# Reshaping a Nanobody Paratope on a Frog Pyrin Domain: Substitutions in CDR1, CDR2 and CDR3

## The surface and the starting design

The binder covered a mixed patch of its target: the exposed faces of several helices, which offer nonpolar side chains ringed by acidic and basic ones, together with loops near both chain ends. The target is a pyrin domain-containing protein from Neobatrachia, a large group of frogs, and the sequence shown may be one domain of it. Pyrin domains are small helical modules that commonly pair with one another in innate immune signaling. The binder is a nanobody, a single antibody domain with three variable loops (CDR1 to CDR3). Structures and outcomes alike were computed with a prediction model; nothing was measured in an assay.

Target sequence: MGLTVRDALVYALENLEKMGFKKFRNKLPEIEVKPNYRRIPRGKLEDKDWGDVADLIREYYKDVYGVEVTLEVLDKINEKKVAEDLQKQLQNGNRMP

Starting nanobody: QVQLVESGGGLVQAGGSLRLSCAASGSISSDNLAGWYRQAPGKQRELVATIDSDDITTYADSVKGRFTISRDNAKNTVYLQMNSLKPEDTAVYYCRHLIKRGDRVFAYWGQGTQVTVSS

A model of the two together, with the target as the first chain:
Amino acid sequence: MGLTVRDALVYALENLEKMGFKKFRNKLPEIEVKPNYRRIPRGKLEDKDWGDVADLIREYYKDVYGVEVTLEVLDKINEKKVAEDLQKQLQNGNRMP
Amino acid sequence: QVQLVESGGGLVQAGGSLRLSCAASGSISSDNLAGWYRQAPGKQRELVATIDSDDITTYADSVKGRFTISRDNAKNTVYLQMNSLKPEDTAVYYCRHLIKRGDRVFAYWGQGTQVTVSS
Repeated sequence: MGLTVRDALVYALENLEKMGFKKFRNKLPEIEVKPNYRRIPRGKLEDKDWGDVADLIREYYKDVYGVEVTLEVLDKINEKKVAEDLQKQLQNGNRMP
Repeated sequence: QVQLVESGGGLVQAGGSLRLSCAASGSISSDNLAGWYRQAPGKQRELVATIDSDDITTYADSVKGRFTISRDNAKNTVYLQMNSLKPEDTAVYYCRHLIKRGDRVFAYWGQGTQVTVSS
């Protein structure tokens, strides 16, 4: 049994080092999002912890797109290992090739 | 359980076209994100295109204007139309779906289909 989406996002974000999490919060409001969504305002992310950021992602982007946004931001800040680990937490019984 | 089967790969001359299909078996919730990834020998796997449950699409810069992702919900099938193919497009192409079930999201992958573009 895998993690919930919230727990998977928190797991990914808390595995970032202090500077990595800061980069994540700074990059998240700047990414280009699909036309039916809004960017999270930078002010809403100030001084937020991993759980708060995960909750904001889910509030703004829902669960499925929220995961994809998280993966995109992780890639853009060069945290490919954390992005890969997040994909592994999305348990399905079907191994990634 | 969801199984994804890719088809439509093959050998094609540069400038040619191919259409990849990704047929899903099993139940797909209305909240999903389908996509195509590719991996060339010795390279990292890269995202090529996505389509969400509202039919909003995204594309990697390297394929914009040449590739089109679409879906047929009646057939549970996602397509990648690849036009103006280049040797650089040579790769194994993988279909991936993110599917929400309750409070969880699951990732499903196909086994891949080879695309080879000869000059």

Residues are numbered sequentially along each chain. In the starting model, CDR3 did most of the work. Binder Val105 packed against target Val5, Asp63, Val64 and Leu90, while binder Arg96 and Lys100 formed salt bridges with target Glu68 and Asp63. From CDR2, binder Asp52 formed a salt bridge with target Lys34. In CDR1, binder Asp31 and Leu33 lay against target Val64 and Glu68. At each step below, substitutions were made in the best design so far, called the parent sequence.

## Step 1: Asp31 to Ile, Asn32 to Arg, Ile56 to Phe

Together, these substitutions in CDR1 and CDR2 were predicted to destabilize the complex severely, and the starting design remained the parent. Asp31 had packed against target Val64, which Asn32 only grazed, and Ile56 had rested on target Lys34 and Pro35. The model could not place the triple variant reliably, so its new contacts are unknown. All three new side chains are larger, and crowding may have contributed, but the step cannot say which one mattered.

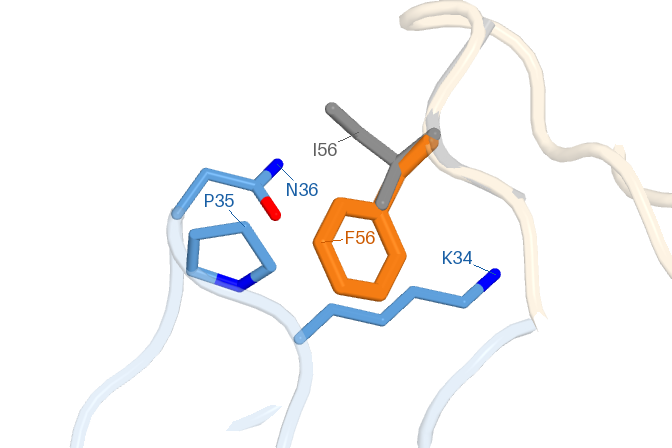
Ile56 to Phe, with the old side chain in gray, the new one in orange and target residues Lys34, Pro35 and Asn36 in blue; the variant is laid onto the earlier design's pose. Each close-up shows one of several predicted models, with close polar atoms joined by dashes; the text goes by what most predictions agree on, which may be fewer bonds.

## Step 2: Leu33 to Arg, Leu98 to Ala, Phe106 to Leu

The predicted affinity of this triple variant was badly compromised, so the parent sequence stood. Leu33 in CDR1 had packed against target Glu68. In CDR3, Leu98 had lightly touched target Val64, Val67, Glu68 and Leu90, and Phe106 had covered target Gln91 and Asn92. No trustworthy arrangement replaced these contacts. Loss of nonpolar bulk at 98 and 106 is one plausible cause, though the three effects cannot be separated here.

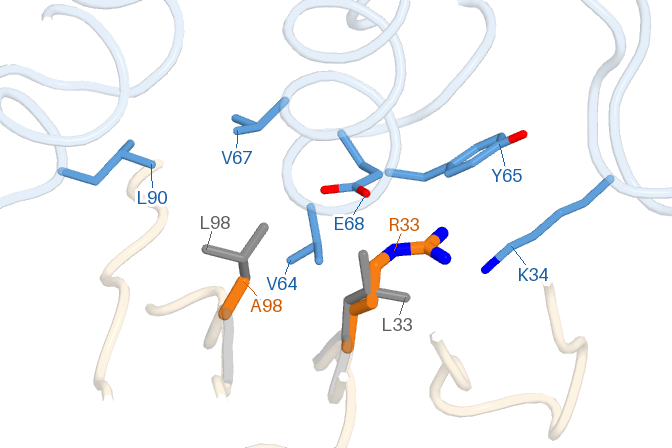
Leu33 to Arg and Leu98 to Ala, laid onto the earlier design's pose, near target Lys34, Val64, Val67, Glu68 and Leu90.

## Step 3: Asp31 to Tyr, Thr50 to Asn, Asp103 to Arg

With these three substitutions, predicted affinity slipped a long way, and none was carried forward. Asp31 had packed against target Val64, and Thr50 in CDR2 had made only slight contact with target Lys34 and Glu68. Asp103 in CDR3 had packed against target Thr4 and paired backbone to backbone with target Val5. The variant's pose was too uncertain to read. Exchanging a compact acidic side chain for a long basic one at 103 may have disturbed the fit, but the blame remains shared.

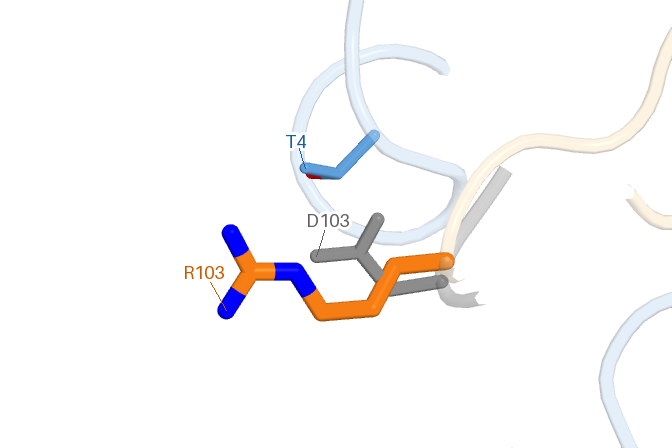
Asp103 to Arg, laid onto the earlier design's pose, beside target Thr4.

## Step 4: Leu98 to Ala

Against the parent sequence, this single CDR3 variant lost on predicted affinity, plainly but not drastically, and it was set aside. Leu98 had made light contact with target Val64, Val67, Glu68 and Leu90; Ala98 kept only a faint touch on Val64. Elsewhere, binder Phe106 and Tyr108 gained packing against target Gly93 and Asn94, while binder Gln44 lost its packing against target Lys80. The likely reason is size: alanine fills less of this largely nonpolar site.

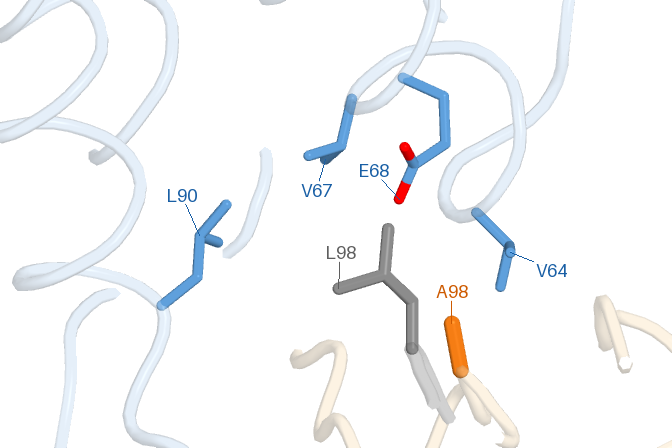
Leu98 to Ala, with target Val64, Val67, Glu68 and Leu90.

## Step 5: Arg104 to Ile

This CDR3 substitution was a probable impairment by the model's reckoning, of clear but moderate size, and the parent sequence was kept. The side chain of Arg104 had hydrogen-bonded to the backbone of target Gly2 and packed against target Thr4. Ile104 made only weak contacts with target Gly2, Leu3, Thr4 and Val5. Isoleucine's side chain cannot form hydrogen bonds, which probably accounts for some of the loss.

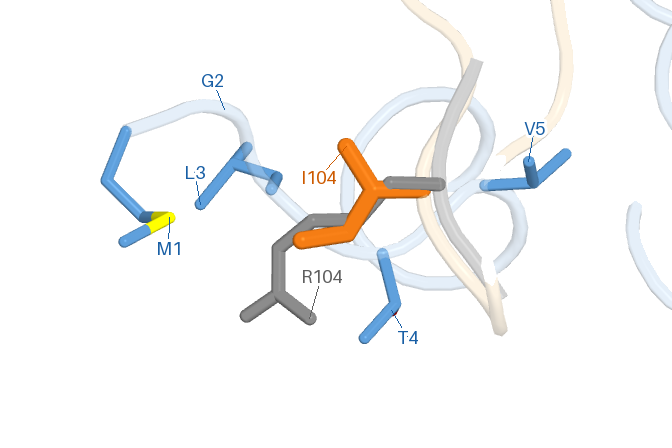
Arg104 to Ile, near the target's first residues, Met1 to Val5.

## Step 6: Tyr108 to Phe

The substitution was predicted to leave the complex essentially unchanged, and the parent sequence was retained. This CDR3 position packed against target Asn92 before and after, although binder Arg104 lost its packing against target Thr4. Phenylalanine is tyrosine without the hydroxyl group, so that group probably contributed little here.

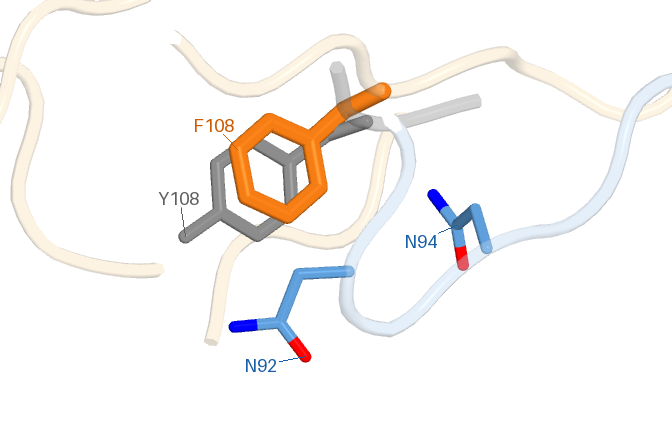
Tyr108 to Phe, with target Asn92 and Asn94.

## Step 7: Ile56 to Gly

Predicted affinity was unaltered, or nearly so, and the substitution was not adopted. Ile56 in CDR2 had packed against target Lys34 and Pro35; Gly56, with no side chain beyond a hydrogen, merely skimmed Lys34. Since so much contact disappeared at so little predicted cost, the isoleucine was probably not a major support of the interface.

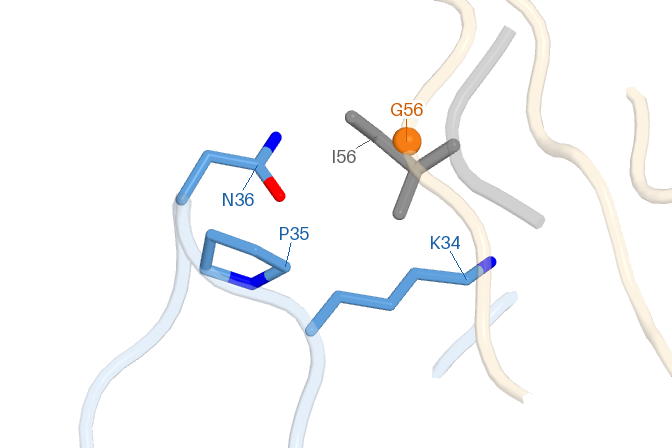
Ile56 to Gly, with target Lys34, Pro35 and Asn36.

## Step 8: Leu98 to Ile

Where this CDR3 substitution was made, predicted affinity slipped by a plain margin, and Leu98 stayed in the parent sequence. Ile98 packed more firmly against target Val64 than leucine had, and binder Tyr108 gained packing against target Asn94. These contacts do not explain the decline. Isoleucine matches leucine in size but branches differently, so shape may matter at this site.

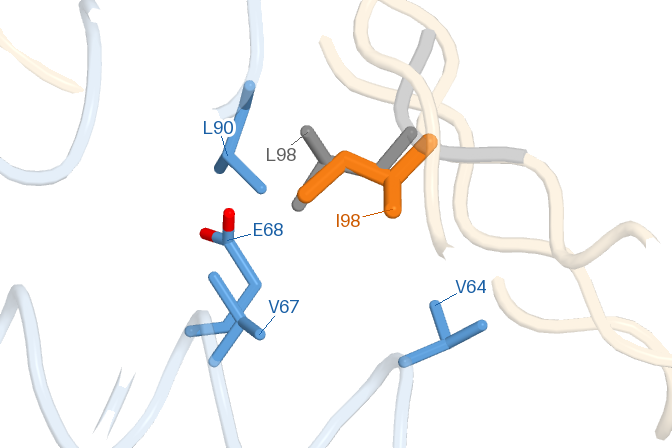
Leu98 to Ile, with target Val64, Val67, Glu68 and Leu90.

## Step 9: Leu33 to Glu

Against the parent sequence, this CDR1 variant won on predicted affinity, and it became the new parent. Leu33 had packed against target Glu68. Glu33 kept that packing and added a salt bridge with target Lys34, though it also brought two negative charges close together at Glu68. Binder Lys100 lost its packing against target Asp63. The new salt bridge may have outweighed the repulsion.

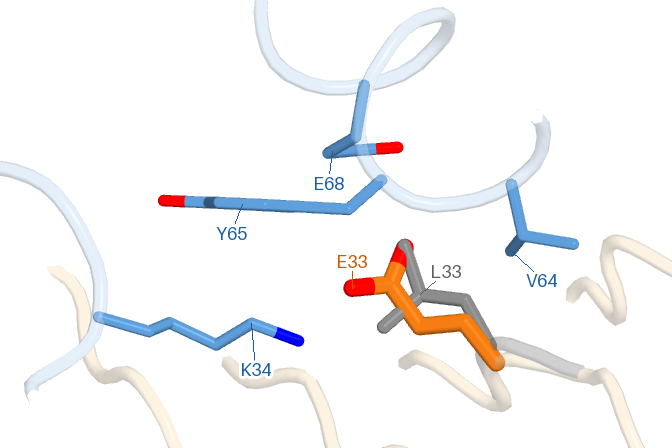
Leu33 to Glu, with target Lys34, Val64, Tyr65 and Glu68.

## Step 10: Asp103 to Met

On this target, the substitution was a probable impairment, and a large one, so the parent sequence with Glu33 continued. Met103 kept the contacts of Asp103 in CDR3: packing against target Thr4 and backbone pairing with target Val5. Binder Lys100 even regained packing against target Asp63. The contacts therefore do not account for the fall; loss of aspartate's negative charge is one possibility.

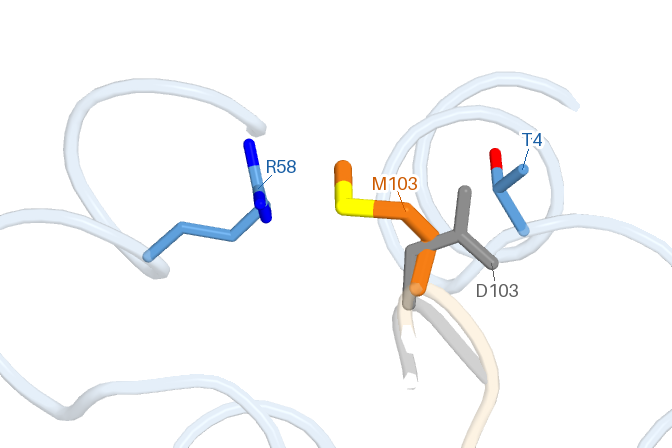
Asp103 to Met, with target Thr4 and Arg58.

## Step 11: Glu33 to Lys, Ala107 to Ile, Tyr108 to Asn

This combination was predicted to destabilize the complex heavily, and the parent sequence was unchanged. Glu33 had bridged to target Lys34 and packed against target Glu68. In CDR3, Ala107 had paired with target Leu90 backbone to backbone and packed against it, while Tyr108 had lightly met target Asn94. The variant had no dependable pose. Lys33 would put a positive charge near target Lys34, a possible source of repulsion, but the other two substitutions may share the blame.

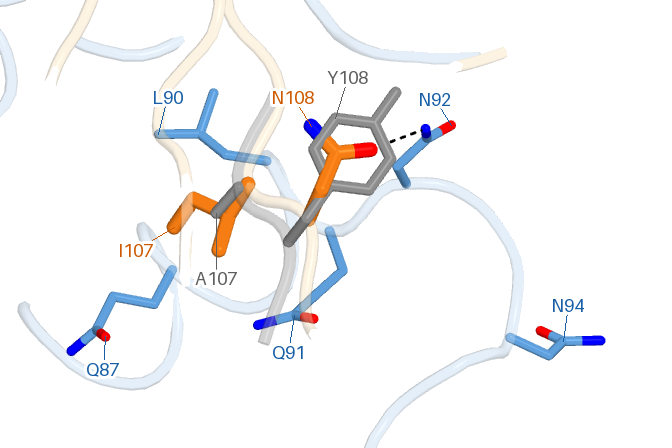
Ala107 to Ile and Tyr108 to Asn, with target Gln87, Leu90, Gln91, Asn92 and Asn94.

## Step 12: Asp31 to Tyr, Asp52 to Tyr, Tyr108 to Met

Predicted affinity was severely compromised, and all three substitutions were dropped. Asp31 had packed against target Val64, Asp52 in CDR2 had held a salt bridge with target Lys34, and Tyr108 had touched target Asn94 lightly. The model offered no reliable replacement for these contacts. Tyrosine carries no charge to pair with Lys34, so losing that bridge may have hurt, although the step does not isolate it.

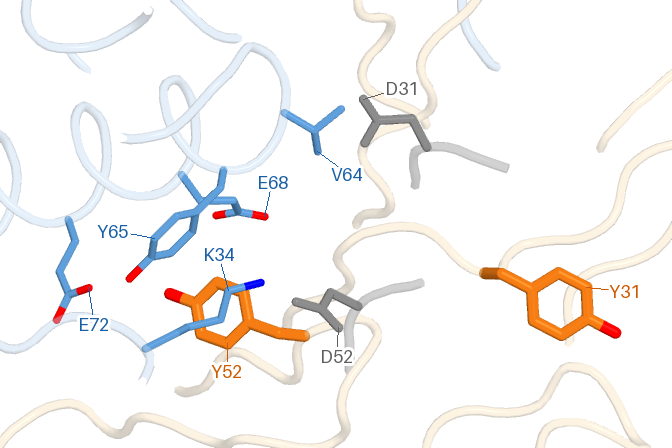
Asp52 to Tyr and Asp31 to Tyr, with target Lys34, Val64, Tyr65, Glu68 and Glu72.

## Step 13: Leu98 to Arg

With this lone CDR3 substitution, predicted affinity slipped drastically, and the parent sequence kept its leucine. Leu98 had packed against target Val64; with Arg98, the model no longer settled on a credible pose. A long, charged side chain is probably a poor match for the nonpolar residues around this site.

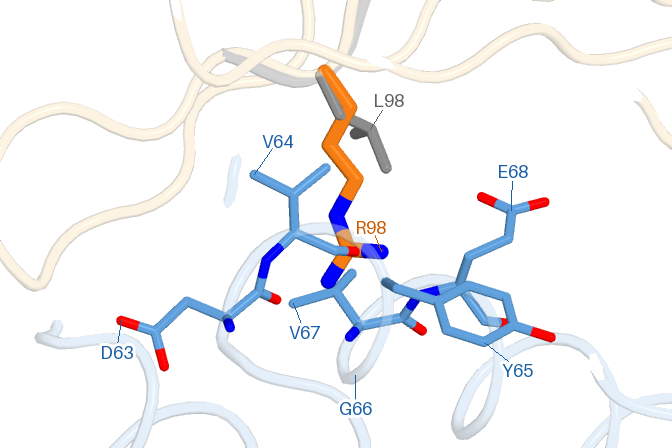
Leu98 to Arg, laid onto the earlier design's pose, near target Asp63, Val64, Val67 and Glu68.

## Step 14: Asp31 to Val, Glu33 to Gln, Arg104 to Thr

Against the parent sequence, the triple variant lost heavily on predicted affinity and was discarded. Asp31 had packed against target Val64, Glu33 had bridged to target Lys34, and the Arg104 side chain had hydrogen-bonded to the backbone of target Gly2. What replaced these contacts could not be modelled with confidence. Threonine is much shorter than arginine and may not reach as far, but no single substitution can be held responsible.

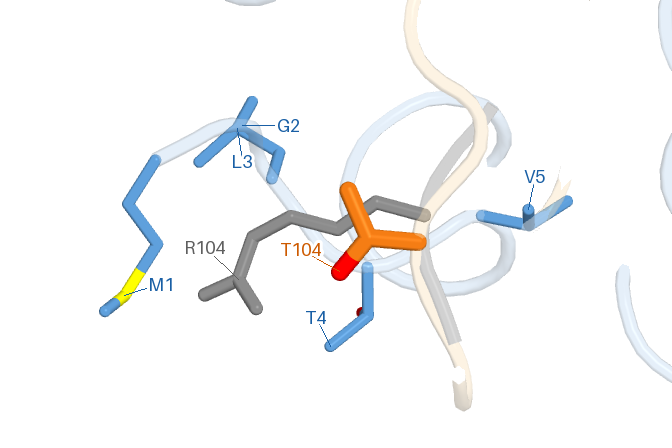
Arg104 to Thr, near target residues Met1 to Val5.

## Step 15: Ile56 to Asn, Asp103 to Val, Arg104 to Phe

For this trio the model indicated a probable impairment, again large, and the parent sequence persisted. Ile56 had packed against target Lys34 and Pro35, Asp103 had contacted target Thr4 and Val5, and Arg104 had held target Gly2 and Thr4. The resulting pose was not trustworthy. Two charged CDR3 side chains became nonpolar at once, which may have weakened the hold on the target's first residues, though their effects remain entangled.

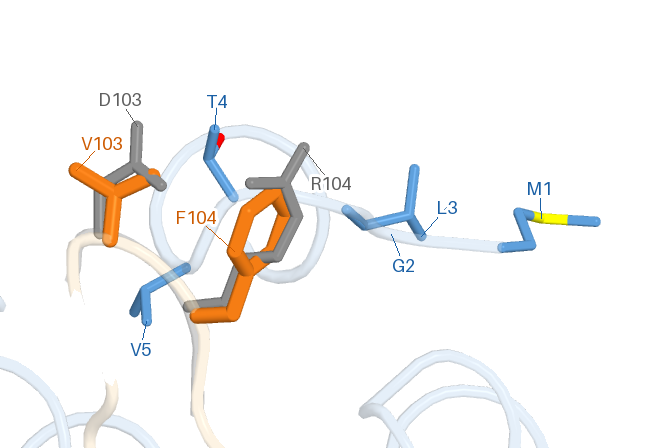
Arg104 to Phe and Asp103 to Val, near target residues Met1 to Val5.

## Step 16: Glu33 to Ile, Arg101 to Tyr

The pair was predicted to stabilize the complex, and both substitutions entered the parent sequence. Ile33 gave up the salt bridge with target Lys34 but packed against target Val64, Tyr65 and Glu68. Residue 101, in CDR3, had no steady target contact before or after. Binder Leu98, Lys100 and Trp109 gained packing against target Val67, Asp63 and Gln91. In exchange, Asp103 lost its packing against target Thr4, and Trp109 lost a backbone hydrogen bond to target Asn94. Wider nonpolar contact at 33 may have offset the lost bridge, but the share due to Tyr101 is unknown.

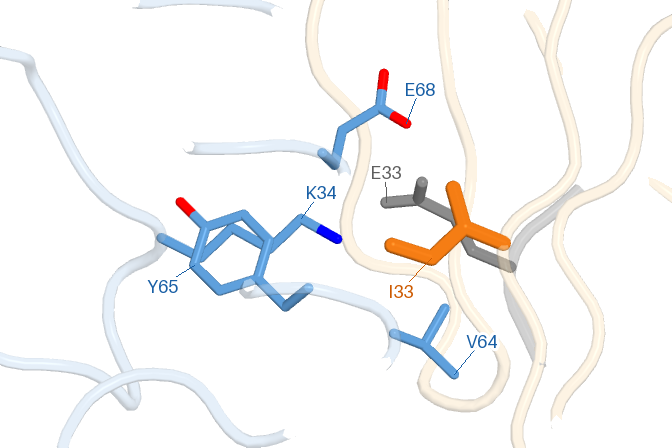
Glu33 to Ile, with target Lys34, Val64, Tyr65 and Glu68.

## Step 17: Asn32 to Asp, Ile33 to Leu, Ala107 to Leu

Predicted affinity improved, and all three substitutions were carried forward. Asp32 grazed target Val64 just as Asn32 had. Leu33 packed against target Glu68 alone, a narrower contact than Ile33 had made. Leu107 exchanged the backbone pairing with target Leu90 for a backbone hydrogen bond to target Asn94, and packed against target Gln87, Leu90 and Gln91. Binder Tyr37 shifted its hydrogen bond from target Gln87 to Glu68, and binder Gln44 gained one to target Lys80. Binder Arg104 and Trp109 lost packing against target Thr4 and Gln91. The larger nonpolar side chain at 107 plausibly helped, but the three were not tested apart.

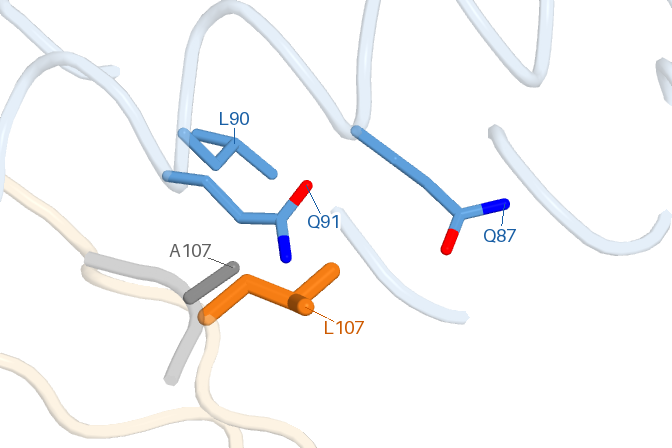
Ala107 to Leu, with target Gln87, Leu90 and Gln91.

## The final design

The last parent sequence was the best overall, and its predicted gain over the starting design was large. It differs from the start by Asp32, Tyr101 and Leu107; position 33 passed through glutamate and isoleucine before returning to leucine.

Final nanobody: QVQLVESGGGLVQAGGSLRLSCAASGSISSDDLAGWYRQAPGKQRELVATIDSDDITTYADSVKGRFTISRDNAKNTVYLQMNSLKPEDTAVYYCRHLIKYGDRVFLYWGQGTQVTVSS

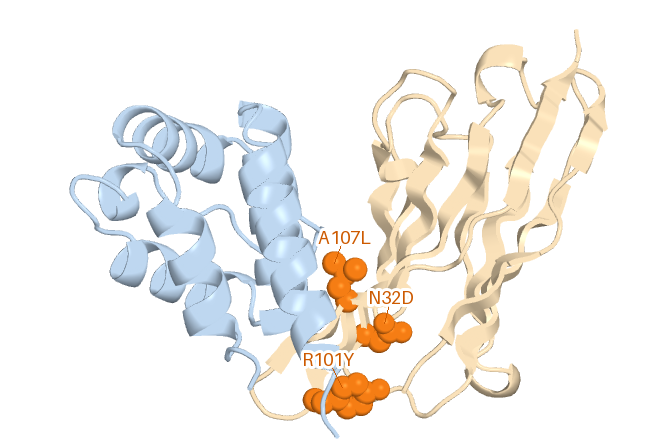
The whole final complex, with the target in pale blue, the binder in pale orange and the side chains that differ from the start shown as orange spheres.

## What this target wants from a binder

The predictions favor a nonpolar center within a charged rim. At the center, binder position 98 calls for leucine: alanine and isoleucine were each predicted to be worse, and arginine far worse. Leu107 beside it is promising for its reach across target Gln87, Leu90 and Gln91, though it was tested only in company, and isoleucine there appeared only in a failing group.

On the rim, acidic and basic side chains suit their opposites. The final model keeps binder Asp52 with target Lys34, Arg96 with target Glu68, and Lys100 with target Asp63. Only Asp52 of these was ever replaced, and then alongside other changes. Asp103 is best left alone, since methionine by itself was predicted to be very costly. Arg104 is also favored over isoleucine, even though the final model shows it only packing against target Gly2. Asp31 is the cautious choice, because every replacement tried there sat in a failing group.

Other positions are more forgiving. Position 33 accepted leucine, glutamate and isoleucine in successful backgrounds, whereas arginine, lysine and glutamine appeared only in failing groups. Phenylalanine at 108 and glycine at 56 made little predicted difference. Above all, the predictions advise against placing a long charged side chain at the nonpolar center, and against giving up the charged residues of CDR3 that meet the target's first residues.